The target was a ubiquinone-binding protein from Alphaproteobacteria.

Target sequence: MPKRSTSVLVPFSAQQMFELVADMDRYPEFIPWLVKSRKFDVTEKGFKSEMTFAFKGLRETFCTYDEVDPPHRITISNLSGPFSHLDSEWQFIDMPNGSKVAFSIDFTFSKKLVDLAMGPVFSKASHSMVESFCKRAEQIYGS

Starting minibinder sequence: MEELIRLAEEFLKNTGNKERAIEGFERLIRRYEEKEGEEDFSSPAAIFFLFFIAIVLSRILSQ

Predicted complex (target, then binder):
Amino acid sequence: MPKRSTSVLVPFSAQQMFELVADMDRYPEFIPWLVKSRKFDVTEKGFKSEMTFAFKGLRETFCTYDEVDPPHRITISNLSGPFSHLDSEWQFIDMPNGSKVAFSIDFTFSKKLVDLAMGPVFSKASHSMVESFCKRAEQIYGS
Amino acid sequence: MEELIRLAEEFLKNTGNKERAIEGFERLIRRYEEKEGEEDFSSPAAIFFLFFIAIVLSRILSQ
């Protein structure tokens, strides 16, 4: 599996990027196809999430458990959905002129046929996630 | 992105037949592979869309 992780340097602090990623309630404002995203069961260690994607009357919802170590780390695991395995991790590392944002993802669809067919797309998942949040960071913090 | 959406609409017409749904999904992925070097096919919108369709197929195959 080529490219399971992506990292970039951004001109925003680790705290800024952590807050952006942890603010899941605002994901529908910039994540394509996502129509609902909310946190629940919030604790000091993290929260659960529920995300709904939609297209042409179809809706698919999945849930994750997110653990947080502010402002440096968020880990994401599968709670319910199409995956037999989901492990993702955000890291935010302060740098002299901003921060380094790293994201890794490891997932397996429960249906092996789907998992195999998604192979070509898998390598782009981490980059797409980082790109989406970097663009949002520029929109929110870049003025 | 318009082409991926058109192929997905064809996929959606066949969700009542597992074999046809699989064929539609494979066509969608094959077209993505043919175009993956192009910006419009590597955008977050395209990638998230393909994941969404994969989730739909996973649900169909679980029935």

Every structure and binding effect described here was a computational prediction, and none was measured.

The first variant of the binder, p.Ile29Met + p.Ser58Asn, outperformed the starting design in silico and became the parent sequence. On binder helix 3, Ser58 had only grazed the target, whereas Asn hydrogen-bonded to target Ser110 and the backbones of Pro82 and Lys111. An amide can both donate and accept hydrogen bonds, which plausibly suited these loops. Position 29 on helix 2 also moved from target Pro120 to Met118, so either edit could have contributed.

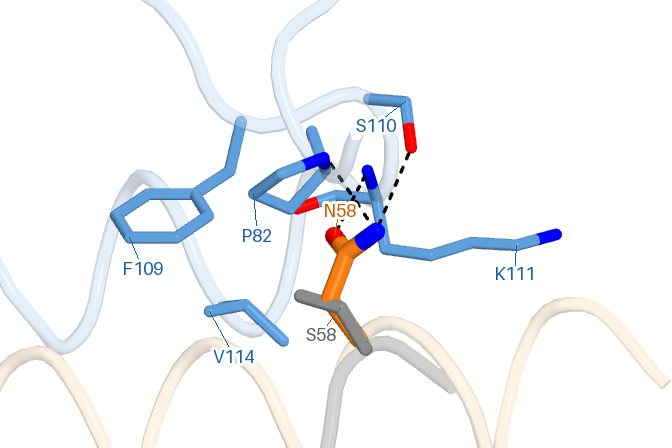
Binder p.Ser58Asn with target Pro82, Ser110 and Lys111, showing the old side chain in gray, the new one in orange and target residues in blue. In every panel, a dashed line is a polar contact in that particular model; the text follows the consensus of the predictions, so the two can differ.

The edit p.Glu36Gln was predicted to be harmless but no help, and was not kept. Removing the charge from this binder loop cost a salt bridge to target Lys124, suggesting that the pairing was worth little.

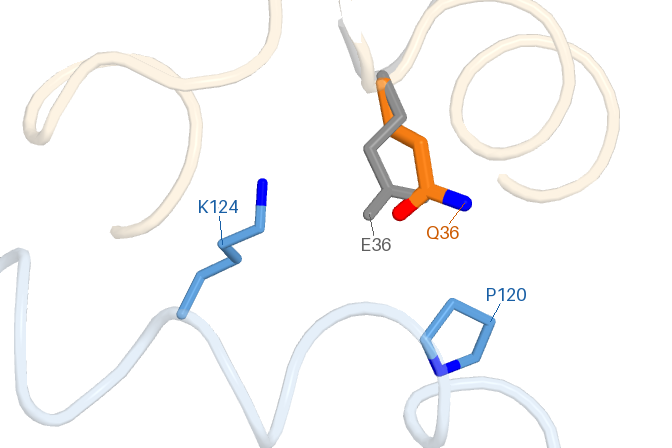
Binder p.Glu36Gln near target Pro120 and Lys124.

Combining p.Pro44Met + p.Asn58Asp was predicted to destabilize the complex, so the parent sequence stayed. Asp58 formed a salt bridge with target Lys111 but lost the amide's hydrogen bonds, perhaps because a carboxylate cannot donate them. Met44, early in helix 3, traded target Ser128 for Ser132 and may have shared the blame.

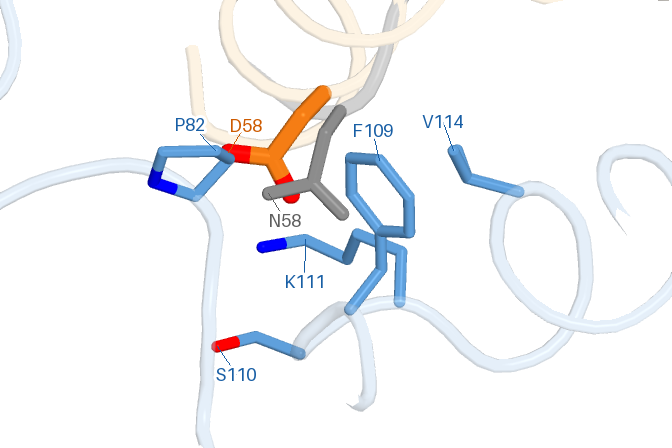
Binder p.Asn58Asp beside target Pro82, Ser110 and Lys111.

The variant p.Ile5Phe + p.Asn58Leu underperformed in silico and was dropped. Phe5 on helix 1 added target Trp33 to its existing Phe55 contact. Leu58 filled roughly the same space as Asn without hydrogen bonding, and binder Leu61 lost its hold on target Lys111. Shape alone seemed insufficient at 58, although that edit was not isolated.

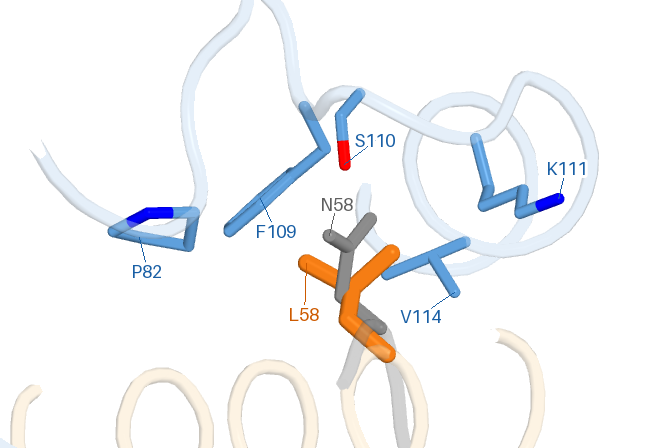
Binder p.Asn58Leu among target Pro82, Phe109, Ser110 and Lys111.

With p.Ile22Val + p.Val56Ala, predicted stability was unchanged, as was the parent sequence. Val22 on helix 2 still reached target Leu113, while Ala56 on helix 3 retained target Glu60 and also met Leu58. Both smaller side chains apparently sufficed here.

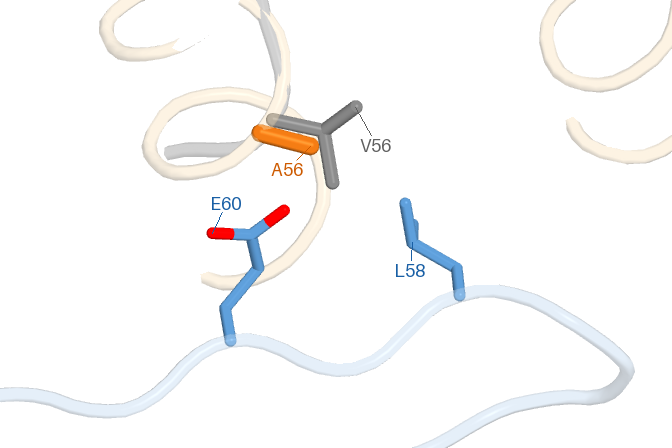
Binder p.Val56Ala next to target Leu58 and Glu60.

On its own, p.Phe49Leu was predicted to stabilize the complex, and it was carried forward. This helix 3 position touched target Trp33 and Phe55 both before and after. Binder Ala8 and Glu9 gained contact with target Phe55, and binder Leu50 with target Val121. The smaller hydrophobic side chain may have let its neighbors settle closer.

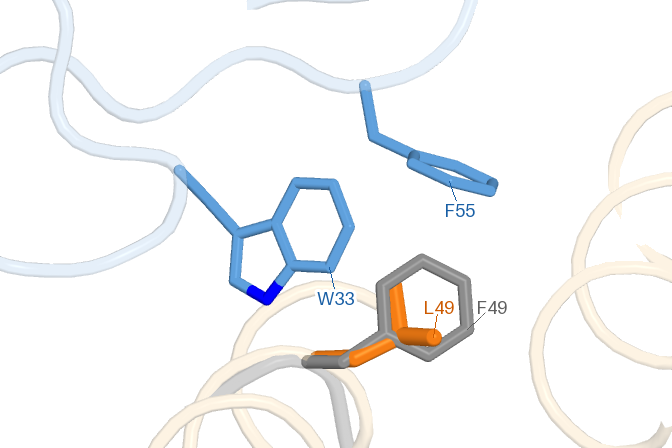
Binder p.Phe49Leu against target Trp33 and Phe55.

The pair p.Phe51Ile + p.Phe52Tyr performed on par with the parent sequence in silico and was set aside. In the middle of helix 3, Ile51 kept target Met118 and Val121 but no longer reached Phe107, Phe109, Phe122 or Ala125. Tyr52 stayed along the target strand and hydrogen-bonded to its Leu58 backbone. Either the effects offset each other or neither mattered much.

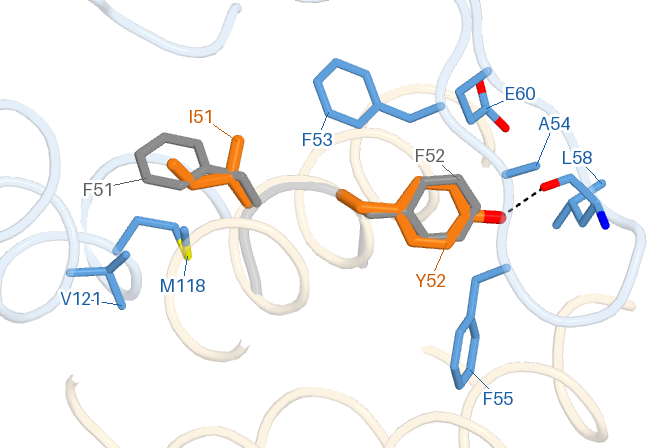
Binder p.Phe51Ile + p.Phe52Tyr with target Phe53, Leu58, Met118 and Val121.

For p.Phe51Trp + p.Leu61Asp, the prediction was severely harmful, and the variant was discarded. Trp51 reached target Phe83 and kept Phe107 and Phe109, but lost the target helix from Met118 to Ala125. Near the end of binder helix 3, Asp61 lost Leu's side-chain contact and backbone hydrogen bond with target Lys111. An oversized ring, a charge replacing a hydrophobic contact, or both could have been responsible.

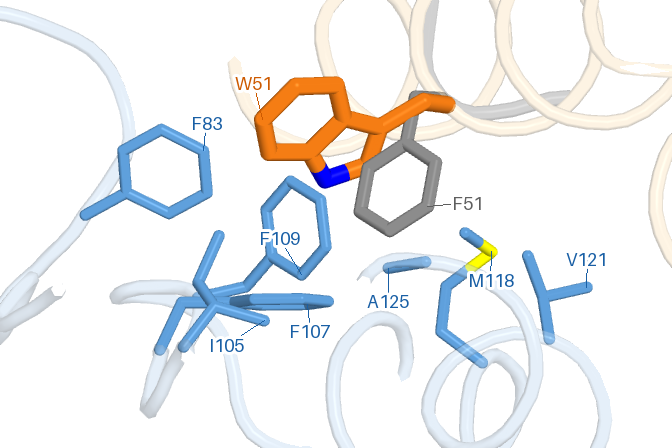
Binder p.Phe51Trp among target Phe83, Phe107, Phe109 and Met118.

The helix 2 edit p.Phe25Leu was predicted to be neutral and was not adopted. Leu covered target Ala117 and Met118 as Phe had, so this patch did not appear to need an aromatic ring.

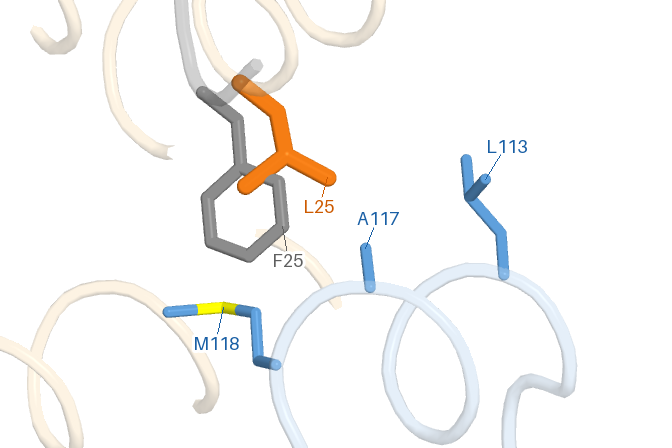
Binder p.Phe25Leu facing target Ala117 and Met118.

Introducing p.Phe52Gln made no appreciable difference in silico, and Phe remained. The ring had touched target Phe53, Ala54, Phe55, Leu58 and Glu60, while Gln retained only Phe53. The contacts did not explain why so large a loss was tolerated.

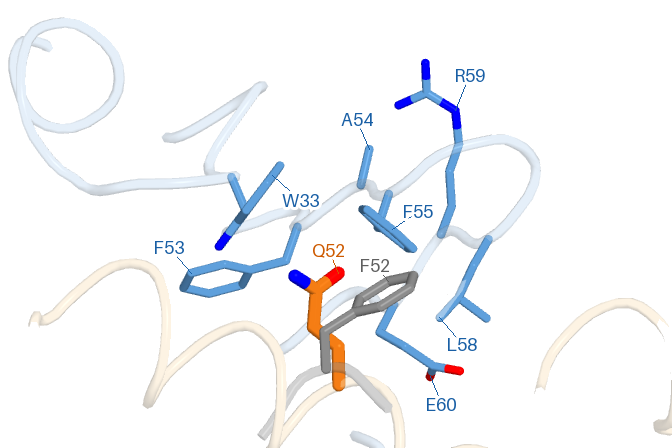
Binder p.Phe52Gln beside target Phe53, Phe55, Leu58 and Glu60.

The edit p.Pro44Gly was predicted to be harmless, with no gain to carry forward. Pro had rested against target Ser128 and Glu131, and Gly made only glancing contact with the target. That end of the interface probably depended little on this side chain.

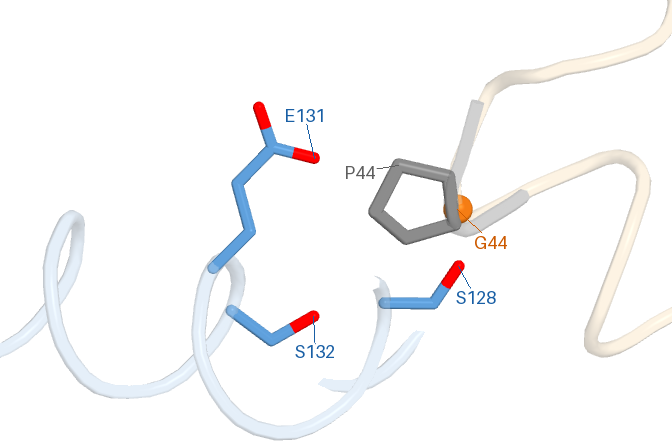
Binder p.Pro44Gly near target Ser128 and Glu131.

Together, p.Phe52Tyr + p.Val56Ala underperformed the parent sequence in silico and were rejected. Tyr52 now pointed toward target Trp33 and hydrogen-bonded to the Pro32 backbone, leaving much of the strand. Ala56 swapped target Glu60 for Leu58, and binder Ala45 lost its backbone hydrogen bond to target Trp33. Each edit had appeared in a neutral variant, so the cost seemed to depend on context.

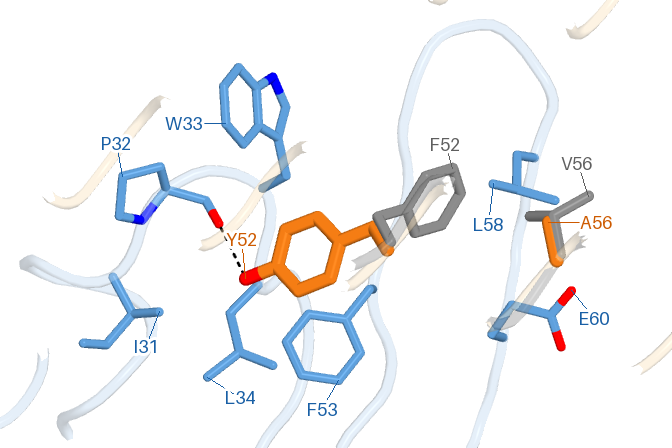
Binder p.Phe52Tyr + p.Val56Ala with target Pro32, Trp33, Leu58 and Glu60.

The combination p.Thr15Val + p.Leu57Met was predicted to be helpful and became the parent sequence. Binder loop position 15 had no consistent target contact in either form, and Met57 on helix 3 touched target Val114 just as Leu had. Binder Phe25 shifted off target Met118 and onto Leu113 and Val114. Subtle repacking was possible, but the edited residues' own contacts did not account for the gain.

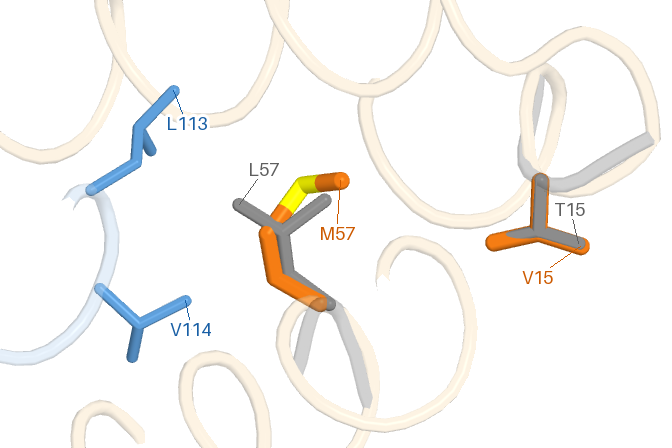
Binder p.Thr15Val + p.Leu57Met, with target Leu113 and Val114.

The variant p.Phe48Leu + p.Ala54Arg, both on helix 3, was predicted to destabilize the complex and went no further. Leu48 kept target Pro32 but lost Ile31 and Met129. Ala54 had sat against target Phe109 and Met118, and Arg added a salt bridge to Asp115 and a hydrogen bond to the Lys111 backbone. Binder Phe25, however, lost target Val114 and Ala117. A long, charged residue may have crowded this hydrophobic patch, though Leu48 could also have contributed.

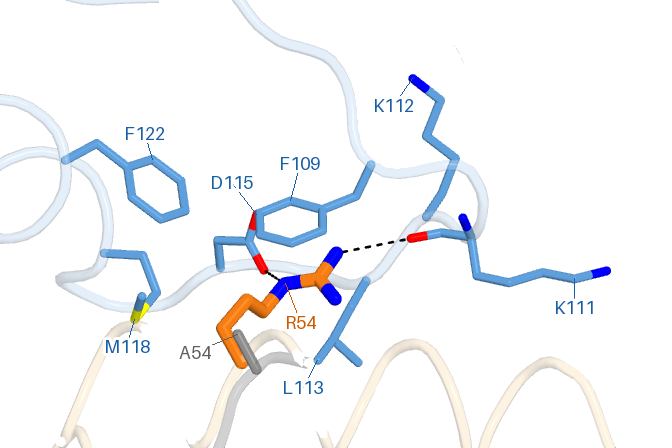
Binder p.Ala54Arg with target Phe109, Lys111, Asp115 and Met118.

In silico, p.Ile47Tyr only matched the parent sequence, which was retained. At this helix 3 position, both side chains lay along target Val121, Lys124, Ala125 and Ser128. There was apparently room for a ring but no reward for it.

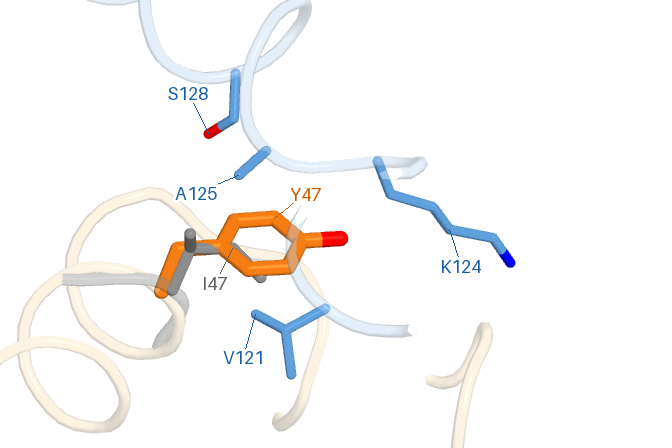
Binder p.Ile47Tyr along target Val121, Lys124, Ala125 and Ser128.

The edits p.Tyr32Phe + p.Phe51Ile left predicted stability about the same and were not kept. Phe32 on helix 2 held target Val121 but lost Pro120. The binder shifted on the target, and Ile51 now met target Phe53, Phe62 and Pro82, retaining only Phe122 of its old partners. A similar outcome thus concealed a different arrangement.

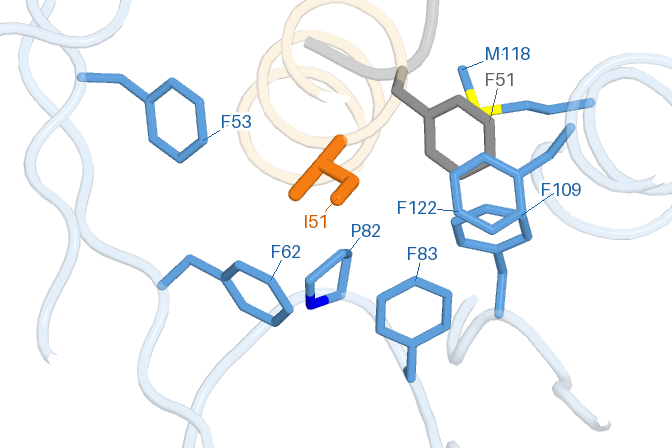
Binder p.Phe51Ile among target Phe53, Phe62, Pro82 and Phe122.

Making p.Asn58Tyr + p.Arg59Lys was predicted to be harmful, leaving the parent sequence in place. Lys59 on helix 3 preserved Arg's salt bridge with target Glu60. Tyr58 replaced the amide's hydrogen-bond network with a bond to the target Gly81 backbone, and binder Phe51 lost target Phe107, Met118 and Val121. The bulky ring at 58 was the likelier culprit, though it was not tested alone.

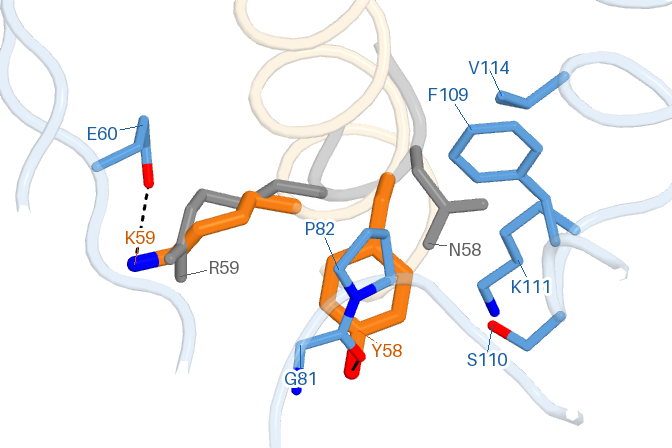
Binder p.Asn58Tyr + p.Arg59Lys with target Glu60, Gly81, Pro82 and Lys111.

The variant p.Phe48Asn + p.Ile55Met outperformed the parent sequence in silico and replaced it. Asn48 gave up Phe's hydrophobic contacts with target Ile31, Pro32 and Met129, instead hydrogen-bonding to the Pro32 backbone and touching Phe53. Met55, also on helix 3, kept target Glu60 and Pro82 and extended to Phe53. Satisfying a backbone group and adding flexible hydrophobic reach were both plausible benefits, but they could not be separated.

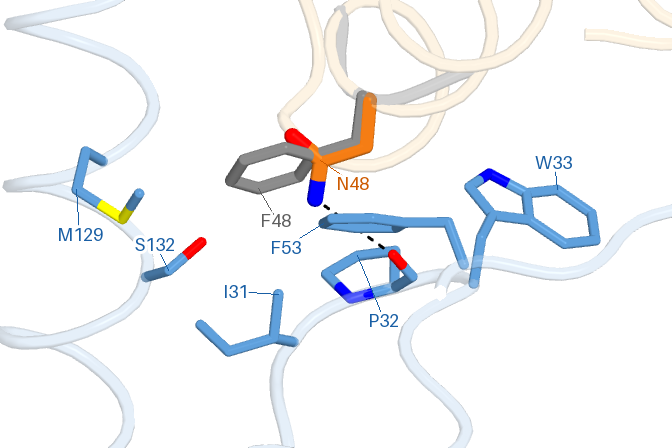
Binder p.Phe48Asn near target Pro32, Trp33 and Phe53.

With p.Ile5Leu + p.Glu36Gln, the predicted effect was neutral, and neither edit was retained. Leu5 engaged target Trp33 and Phe55, where Ile had only brushed Phe55, and position 36 stayed marginal to the interface. Extra contact from this part of helix 1 seemed to add little.

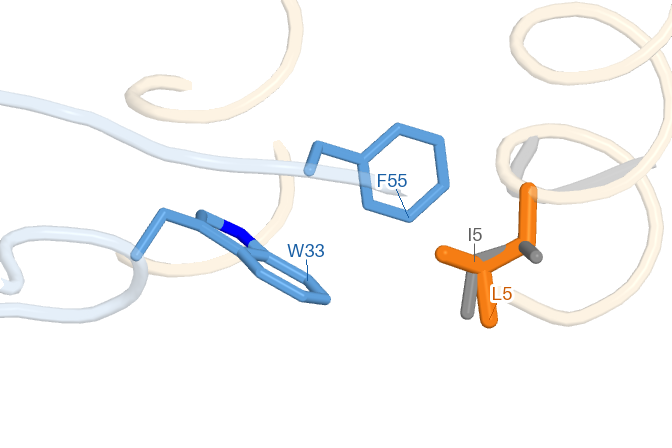
Binder p.Ile5Leu beside target Trp33 and Phe55.

The best design therefore carried p.Thr15Val + p.Ile29Met + p.Phe48Asn + p.Phe49Leu + p.Ile55Met + p.Leu57Met + p.Ser58Asn. It far outperformed the starting design in silico, and its interface was predicted with confidence.

Best sequence: MEELIRLAEEFLKNVGNKERAIEGFERLMRRYEEKEGEEDFSSPAAINLLFFIAMVMNRILSQ

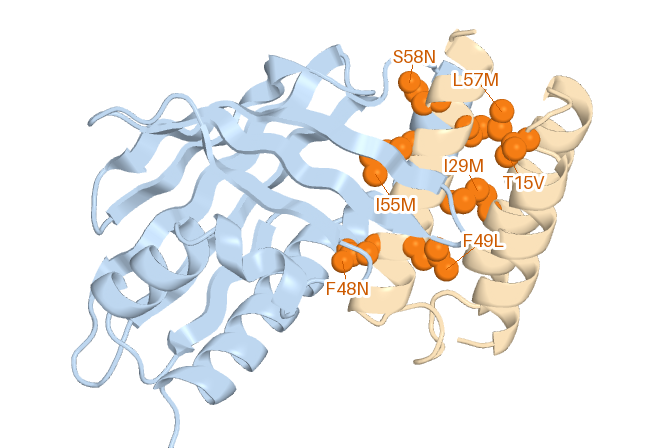
The whole final complex, with the target in pale blue, the binder in pale orange and side chains that differ from the start as orange spheres.

Overall, the predictions favored a largely hydrophobic binder helix 3 anchored by neutral hydrogen-bonding side chains. Asn58 was the best-supported anchor, engaging target Pro82, Ser110 and Lys111, while Asn48 reached the target Pro32 backbone. Leu49 against target Trp33 and Phe55 was the only improvement isolated as a single edit. The favored core held Phe51 among target Phe107, Phe109 and Met118, a small Ala54 beside it, Met55 toward target Phe53 and Met57 on target Val114. Leu61 and a positive charge at 59 met target Lys111 and Glu60, respectively, while binder Phe25 and Met29 covered the target helix around Ala117.

Binder positions 25, 36, 44, 47 and 52 each tolerated a lone edit without predicted gain. The predictions disfavored variants with Asp, Leu or Tyr at 58, Arg54 with Leu48, Tyr52 with Ala56, and especially Trp51 with Asp61, all of which came from paired edits. New salt bridges did not rescue the variants that made them, so the models appeared to prefer a close fit and hydrogen bonds to the target's loops over added charge or bulk.